Designing a minibinder against CutA

CutA is a bacterial divalent-cation tolerance protein. The site considered here spans parts of its helices, its strands and the loops between them, mixing aromatic, polar and charged side chains.

Target sequence: MPVNHQIILCTCPDQCSAETIAHLLIERHLAACVNILPGLTSIYRWQNTVETAQEHLLLIKSNRQGFPAIETLIKENHPYQIPEIIALPIENGSREYLQWIDSCHSPD

Starting binder, 82 residues: GIDVELEAPPGASEAERFRLSRRLVHALFRAMGENRPPEEVAELARAVIRALRRLGPDDERVARVVERYFLRWLREVERAAQ

Backbone model:
Amino acid sequence: MPVNHQIILCTCPDQCSAETIAHLLIERHLAACVNILPGLTSIYRWQNTVETAQEHLLLIKSNRQGFPAIETLIKENHPYQIPEIIALPIENGSREYLQWIDSCHSPD
Amino acid sequence: GIDVELEAPPGASEAERFRLSRRLVHALFRAMGENRPPEEVAELARAVIRALRRLGPDDERVARVVERYFLRWLREVERAAQ
Repeated sequence: MPVNHQIILCTCPDQCSAETIAHLLIERHLAACVNILPGLTSIYRWQNTVETAQEHLLLIKSNRQGFPAIETLIKENHPYQIPEIIALPIENGSREYLQWIDSCHSPD
Repeated sequence: GIDVELEAPPGASEAERFRLSRRLVHALFRAMGENRPPEEVAELARAVIRALRRLGPDDERVARVVERYFLRWLREVERAAQ
């Protein structure tokens, strides 16, 4: 069976928005864990001008079945018009850790 | 103060409106994070929220979210002043 566990990447403009989204994801049993990494520098071009912004990165540990609900929650609580929400498959992980991720999607 | 472009050019594409929306959000959140005077931040917040609402019919959600974060920041500043 293919591995269904995922890390979802999402960028936030500050610590407060990152913490708000992270806490909601945990409270609603959509993620097992959320890491918040400060110090993200985003560099992009806009109308021939290179822009730089300081952001925070969320690493959301979940599974494939949770992605639609996670996307909805993030969009409803994110201050960007189009938030960065991308999922990466976890190819391998320790058995006990992956089982723990699965257990966090049950309200029990 | 903080200088941010508040209007999209006439006929702006979706990508151009997205860029402006992101810049408006960053300007306000930077001012809050720097703990600028509440009166200055409030004036900027009103301008940013109005601008976000003008960007399109689907931008009302983003404007409400941004307003919620500003109001939370304002309550925290007012509590600390007591």

The binder meets the site with helices 1 and 3. Each trial makes replacements in the parent sequence, the best design so far, and is compared with it. All structures and binding changes here are computed predictions, unconfirmed by measurement.

1. Problem: What does R19M do in binder helix 1? Solution: It is expected to leave affinity about the same, so the parent sequence stays. Arginine lies against target W46 and forms a salt bridge with E51. Methionine gives up the bridge but touches both Y44 and W46, while binder H26 loses target Y80. The gains and losses may cancel.

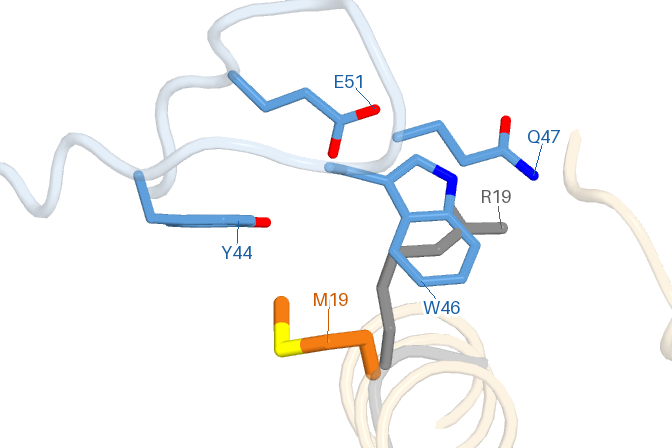
R19M near target Y44, W46 and E51, with the old side chain gray, the new one orange and target residues blue. These views use one predicted model apiece and draw its polar contacts as dashes; the text counts only contacts that most of the models share.

2. Problem: How does D59F fare in binder helix 3? Solution: The variant is expected to be a stronger binder and becomes the parent sequence. Aspartate touches and hydrogen-bonds to target Q81. Phenylalanine keeps only the packing, which suggests that a broad nonpolar face is worth more here than that bond.

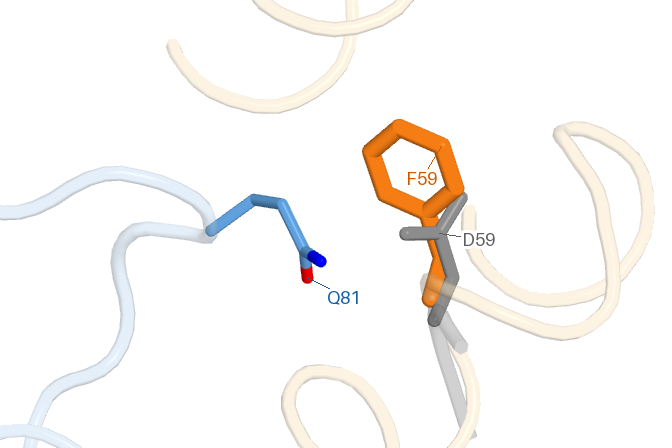
D59F beside target Q81.

3. Problem: What follows from F29Y in helix 1? Solution: This replacement is expected to reduce affinity and is dropped. Phenylalanine rests on target P13, D14 and P79. With tyrosine, the binder cannot be placed reliably, so any trouble accommodating the added hydroxyl is conjecture.

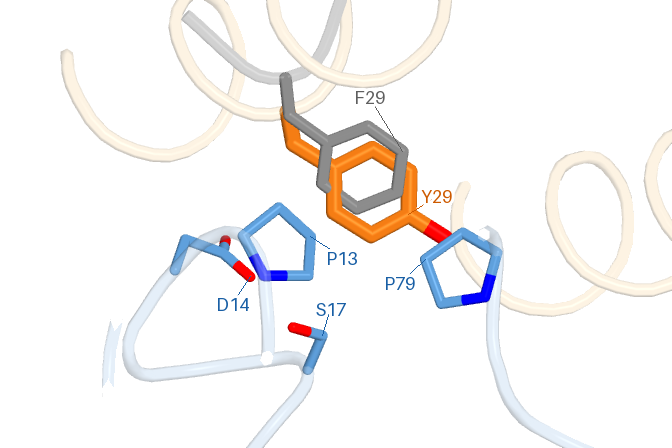
F29Y near target P13, D14 and P79.

4. Problem: What happens when V62A, Y69L and R72W come together in helix 3? Solution: The result is expected to be a much weaker binder and is discarded. In the parent sequence, V62 touches target Q81, Y69 covers C16, S17 and T20 and bonds to the N77 backbone, and R72 hydrogen-bonds to T20. The variant's binding geometry is uncertain, and no single replacement can be blamed.

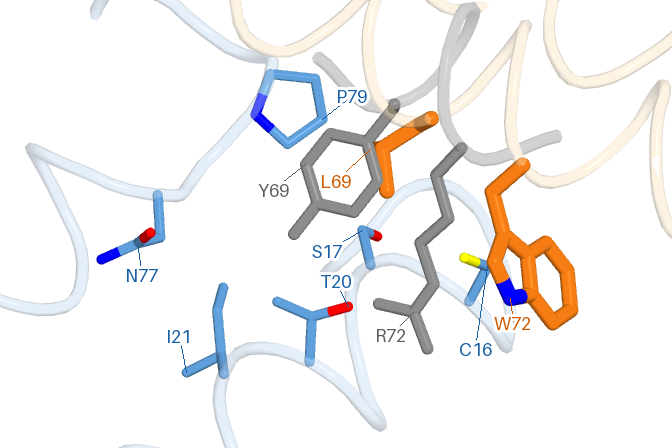
Y69L and R72W near target C16, S17, T20 and N77.

5. Problem: Does L20M in binder helix 1 matter? Solution: Little change in affinity is expected, and leucine stays. It only grazes target W46, and methionine finds no lasting contact, so this position seems peripheral.

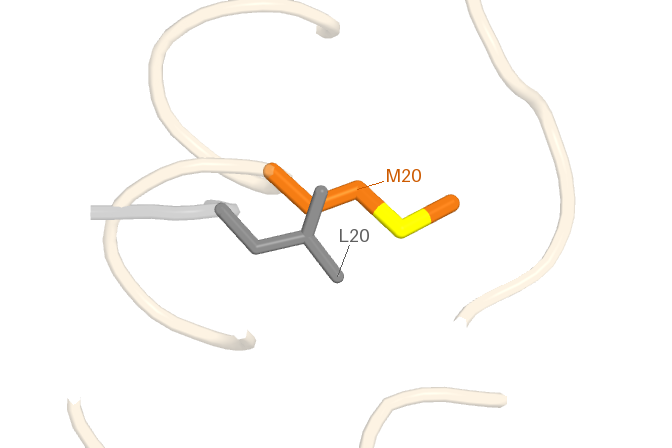
L20M, with no target residue close enough to draw.

6. Problem: What is the effect of Y69F in helix 3? Solution: Predicted affinity is essentially unchanged, and tyrosine is retained. Phenylalanine still covers target C16, S17 and T20 but cannot hydrogen-bond to the N77 backbone. The ring appears to matter more than its hydroxyl.

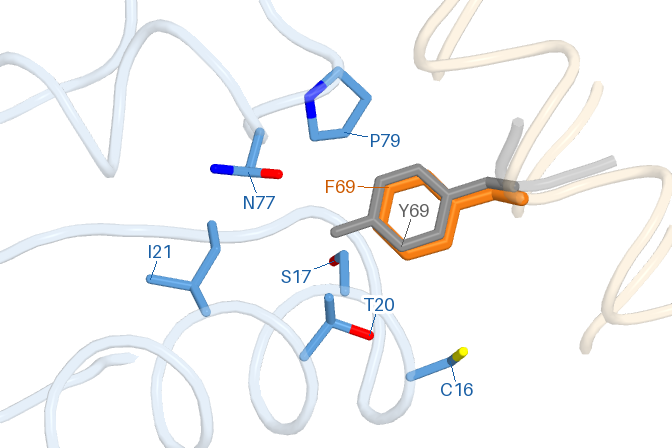
Y69F beside target C16, S17, T20 and N77.

7. Problem: How does H26Q in helix 1 compare? Solution: It is expected to enhance affinity and is carried forward. Histidine touches target P13, A53, E55 and Y80, hydrogen-bonding to the last. Glutamine keeps just the Y80 packing and bond. A flexible amide may make that bond more comfortably, though the contacts alone do not explain the gain.

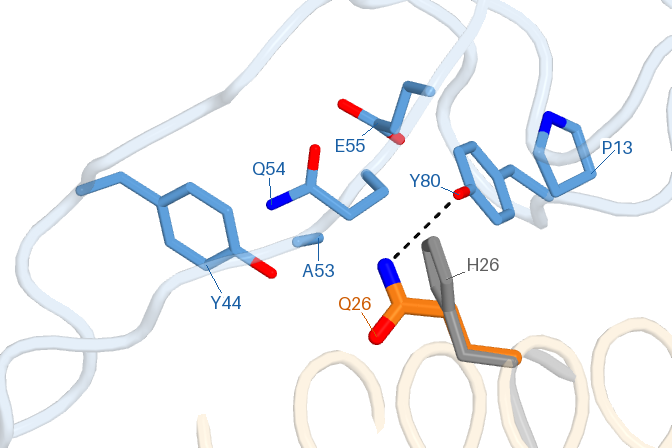
H26Q among target P13, A53, E55 and Y80.

8. Problem: What comes of R22W in helix 1? Solution: It is expected to reduce affinity sharply and is rejected. Arginine lies along target Y44 and Y80 and forms a salt bridge with E55. Tryptophan yields no dependable model of the complex, plausibly because a rigid, neutral ring can neither pair with the acid nor fit the same space.

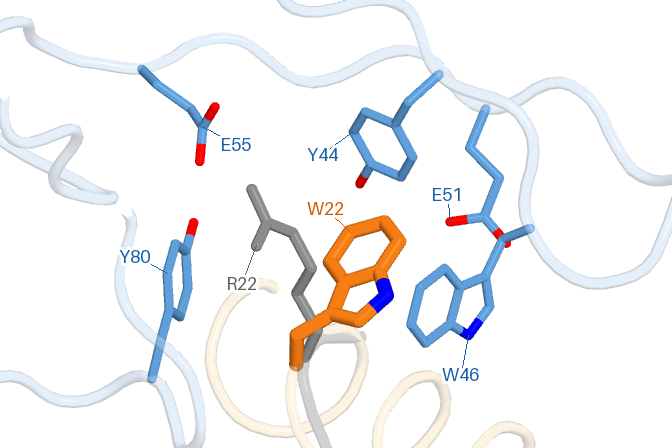
R22W, with the variant laid onto the earlier design's pose, near target Y44, E55 and Y80.

9. Problem: What do E16Y, R19N and Q26F do together in binder helix 1? Solution: The combination is expected to be a weaker binder and is set aside. Y16 adds target W46 to the existing Q47 contact. N19 keeps W46 but loses the E51 salt bridge, and F26 leaves Y80 for A53 and Q54. The lost polar interactions may outweigh the new packing, but the three effects cannot be separated.

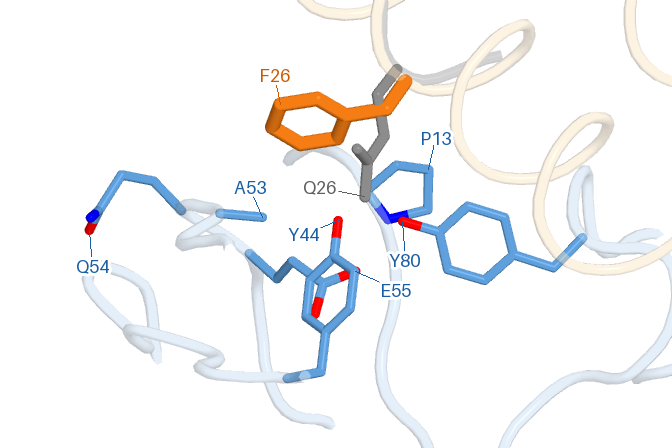
Q26F near target A53, Q54 and Y80.

10. Problem: What if F59D restores aspartate in helix 3? Solution: The reversal is expected to reduce affinity, so phenylalanine remains. Aspartate hardly reaches target Q81, and the backbone of binder D58 loses its hydrogen bond to that residue. The ring may help hold this end of the helix against the target.

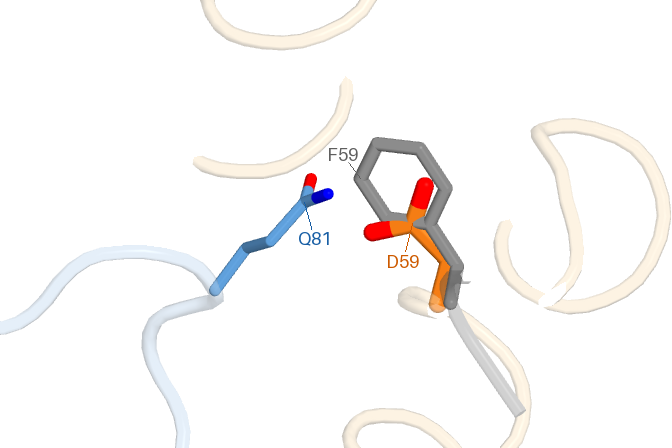
F59D beside target Q81.

11. Problem: How does F29L fare in helix 1? Solution: Affinity is expected to hold roughly steady, and the parent sequence stands. Leucine touches target P13, D14 and P79 just as phenylalanine does, so an aromatic ring seems unnecessary here.

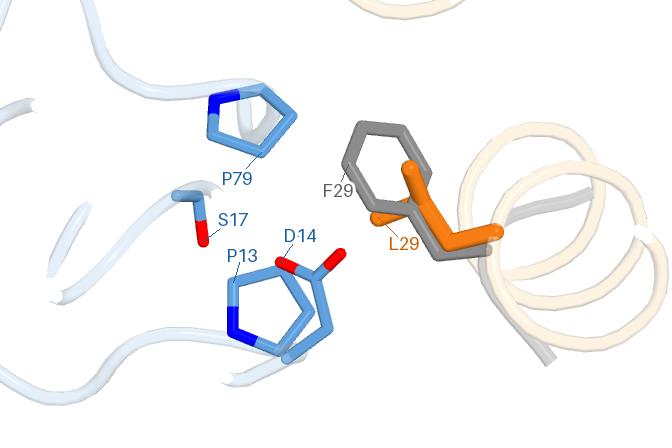
F29L against target P13, D14 and P79.

12. Problem: What does R19H bring to helix 1? Solution: The variant is expected to be a stronger binder and takes over as the parent sequence. Arginine's W46 packing and E51 salt bridge give way to a histidine that touches and hydrogen-bonds to both target residues. Binder A15 also reaches W46. A compact polar ring seems to serve both partners in a way that methionine cannot.

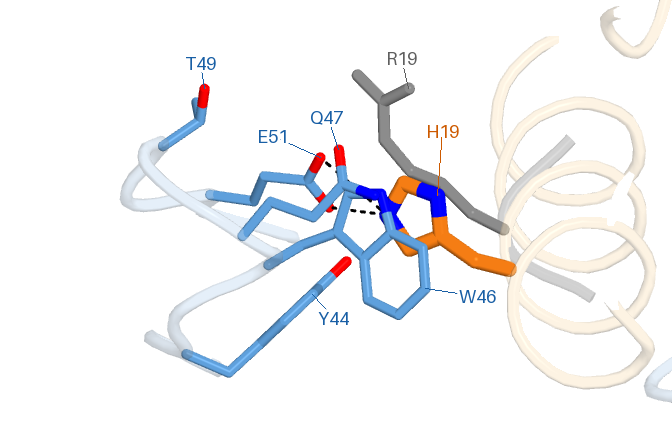
R19H beside target W46 and E51.

13. Problem: What does Y69F do in the current parent sequence? Solution: Again, no real change in affinity is expected, and tyrosine stays. The ring still covers target C16, S17 and T20, supporting the idea that the lost N77 backbone bond contributes little.

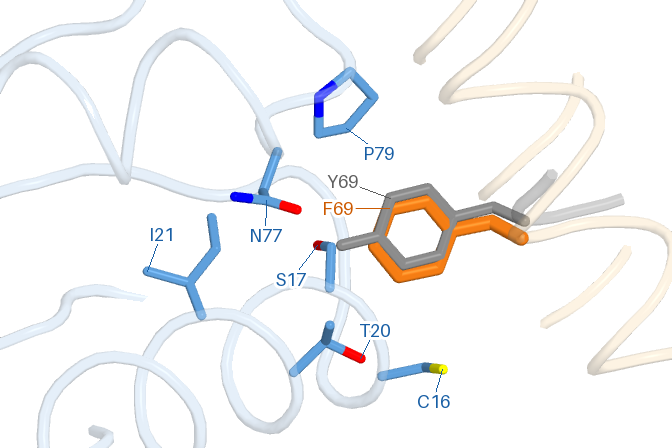
Y69F near target C16, S17, T20 and N77.

14. Problem: What is the effect of V62Q in helix 3? Solution: This replacement is expected to enhance affinity and is kept. Valine touches only target Q81, whereas glutamine also reaches Y80 and hydrogen-bonds to the P79 backbone. Binder R68 gains a bond to the target's E76 backbone, and binder Y69 gains contact with P79. A longer polar side chain appears to seat the helix better on this loop.

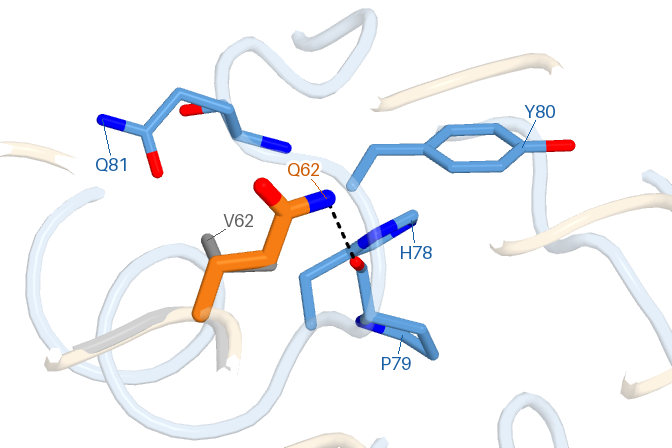
V62Q beside target P79, Y80 and Q81.

15. Problem: How do F18L, F29Q and M32R perform together in helix 1? Solution: They are expected to give a stronger binder, and all three are adopted. L18 preserves the packing on target Q81 and I82. Q29 keeps D14 but lets go of P13 and P79, while binder V25 picks up P13. R32 forms a salt bridge with target D14, where methionine had no stable contact. That charge pair is a plausible contributor, but this trial does not isolate it.

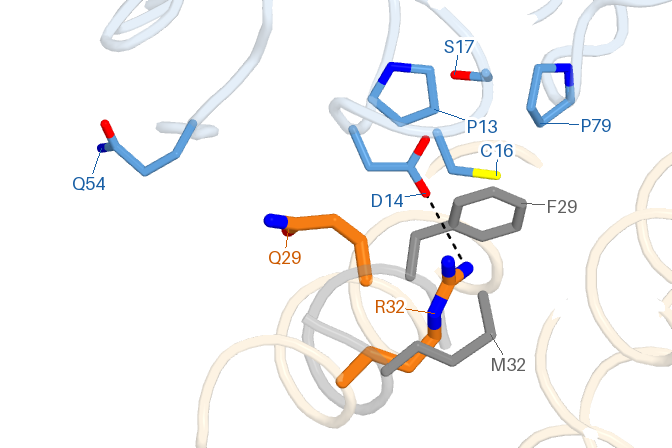
F29Q and M32R near target P13, D14 and P79.

16. Problem: What follows from V66F in helix 3? Solution: Affinity is expected to fall, so valine stays. Valine sits against target P79, while the larger phenylalanine only brushes it. The ring probably cannot settle into the space that valine fills.

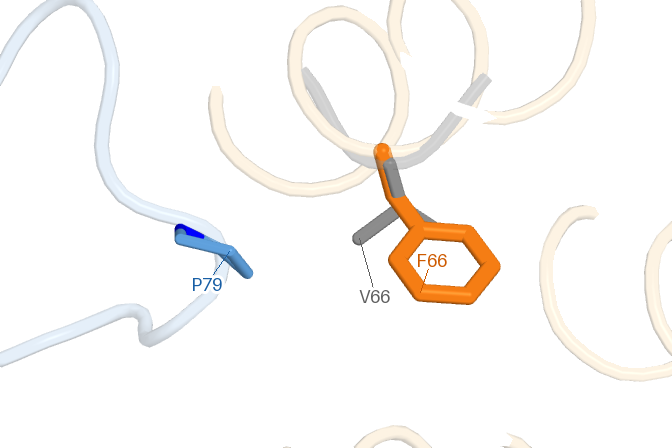
V66F beside target P79.

17. Problem: What does F59D do in this later background? Solution: The variant is expected to be a weaker binder and is not kept. Aspartate has no persistent target contact, unlike phenylalanine on Q81. Binder P57 now touches target Q81, but the D58 backbone bond to Q81 and the R68 bond to the target's E76 backbone both disappear. Again, the ring seems to support interactions beyond its own.

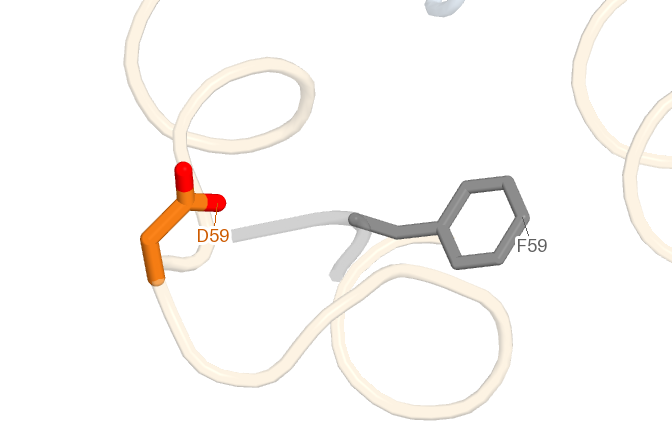
F59D, with the old binder laid onto the new pose and no target residue close enough to draw.

18. Problem: What happens with A15V in helix 1 plus Q62S and V65T in helix 3? Solution: The set is expected to reduce affinity greatly and is rejected. V15 still touches target W46. S62 keeps the P79 backbone bond and Q81 contact but loses Y80. T65 retains N77 and H78 and adds a bond to the E76 backbone. These modest shifts do not explain so large a drop or single out a cause.

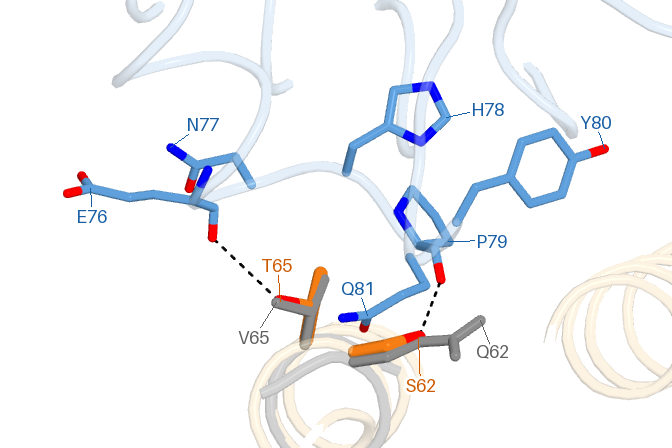
V65T and Q62S near target E76, N77, H78, P79, Y80 and Q81.

The best design overall comes from trial 15 and carries F18L, R19H, H26Q, F29Q, M32R, D59F and V62Q. It is expected to be a much stronger binder than the starting design, and its interface is modelled with confidence.

Final sequence: GIDVELEAPPGASEAERLHLSRRLVQALQRARGENRPPEEVAELARAVIRALRRLGPDFERQARVVERYFLRWLREVERAAQ

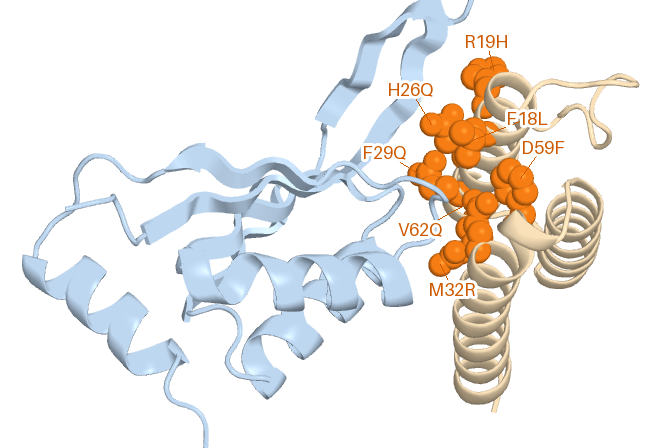
The final complex, with the target pale blue, the binder pale orange and side chains that differ from the start as orange spheres.

What does CutA want from a binder? Along helix 1, the predictions favor side chains that combine packing with polar bonds: histidine at 19 for target W46 and E51, arginine at 22 for E55 and Y80, and glutamine at 26 for Y80 and Y44. Leucine at 18 and valine at 25 supply nonpolar contact. Arginine at 32 pairs with target D14, though it is tested only alongside L18 and Q29.

Along helix 3, they favor a close fit to the target's P79 to Q81 loop: phenylalanine at 59, glutamine at 62 and a compact valine at 66. An aromatic ring at 69, with or without its hydroxyl, suits target C16, S17 and T20, while arginines at 61, 68 and 72 add hydrogen bonds.

The predictions argue against tryptophan at binder position 22, tyrosine at 29, aspartate at 59 and phenylalanine at 66. Both combinations that put a small side chain at 62 also fare badly, although neither isolates that replacement.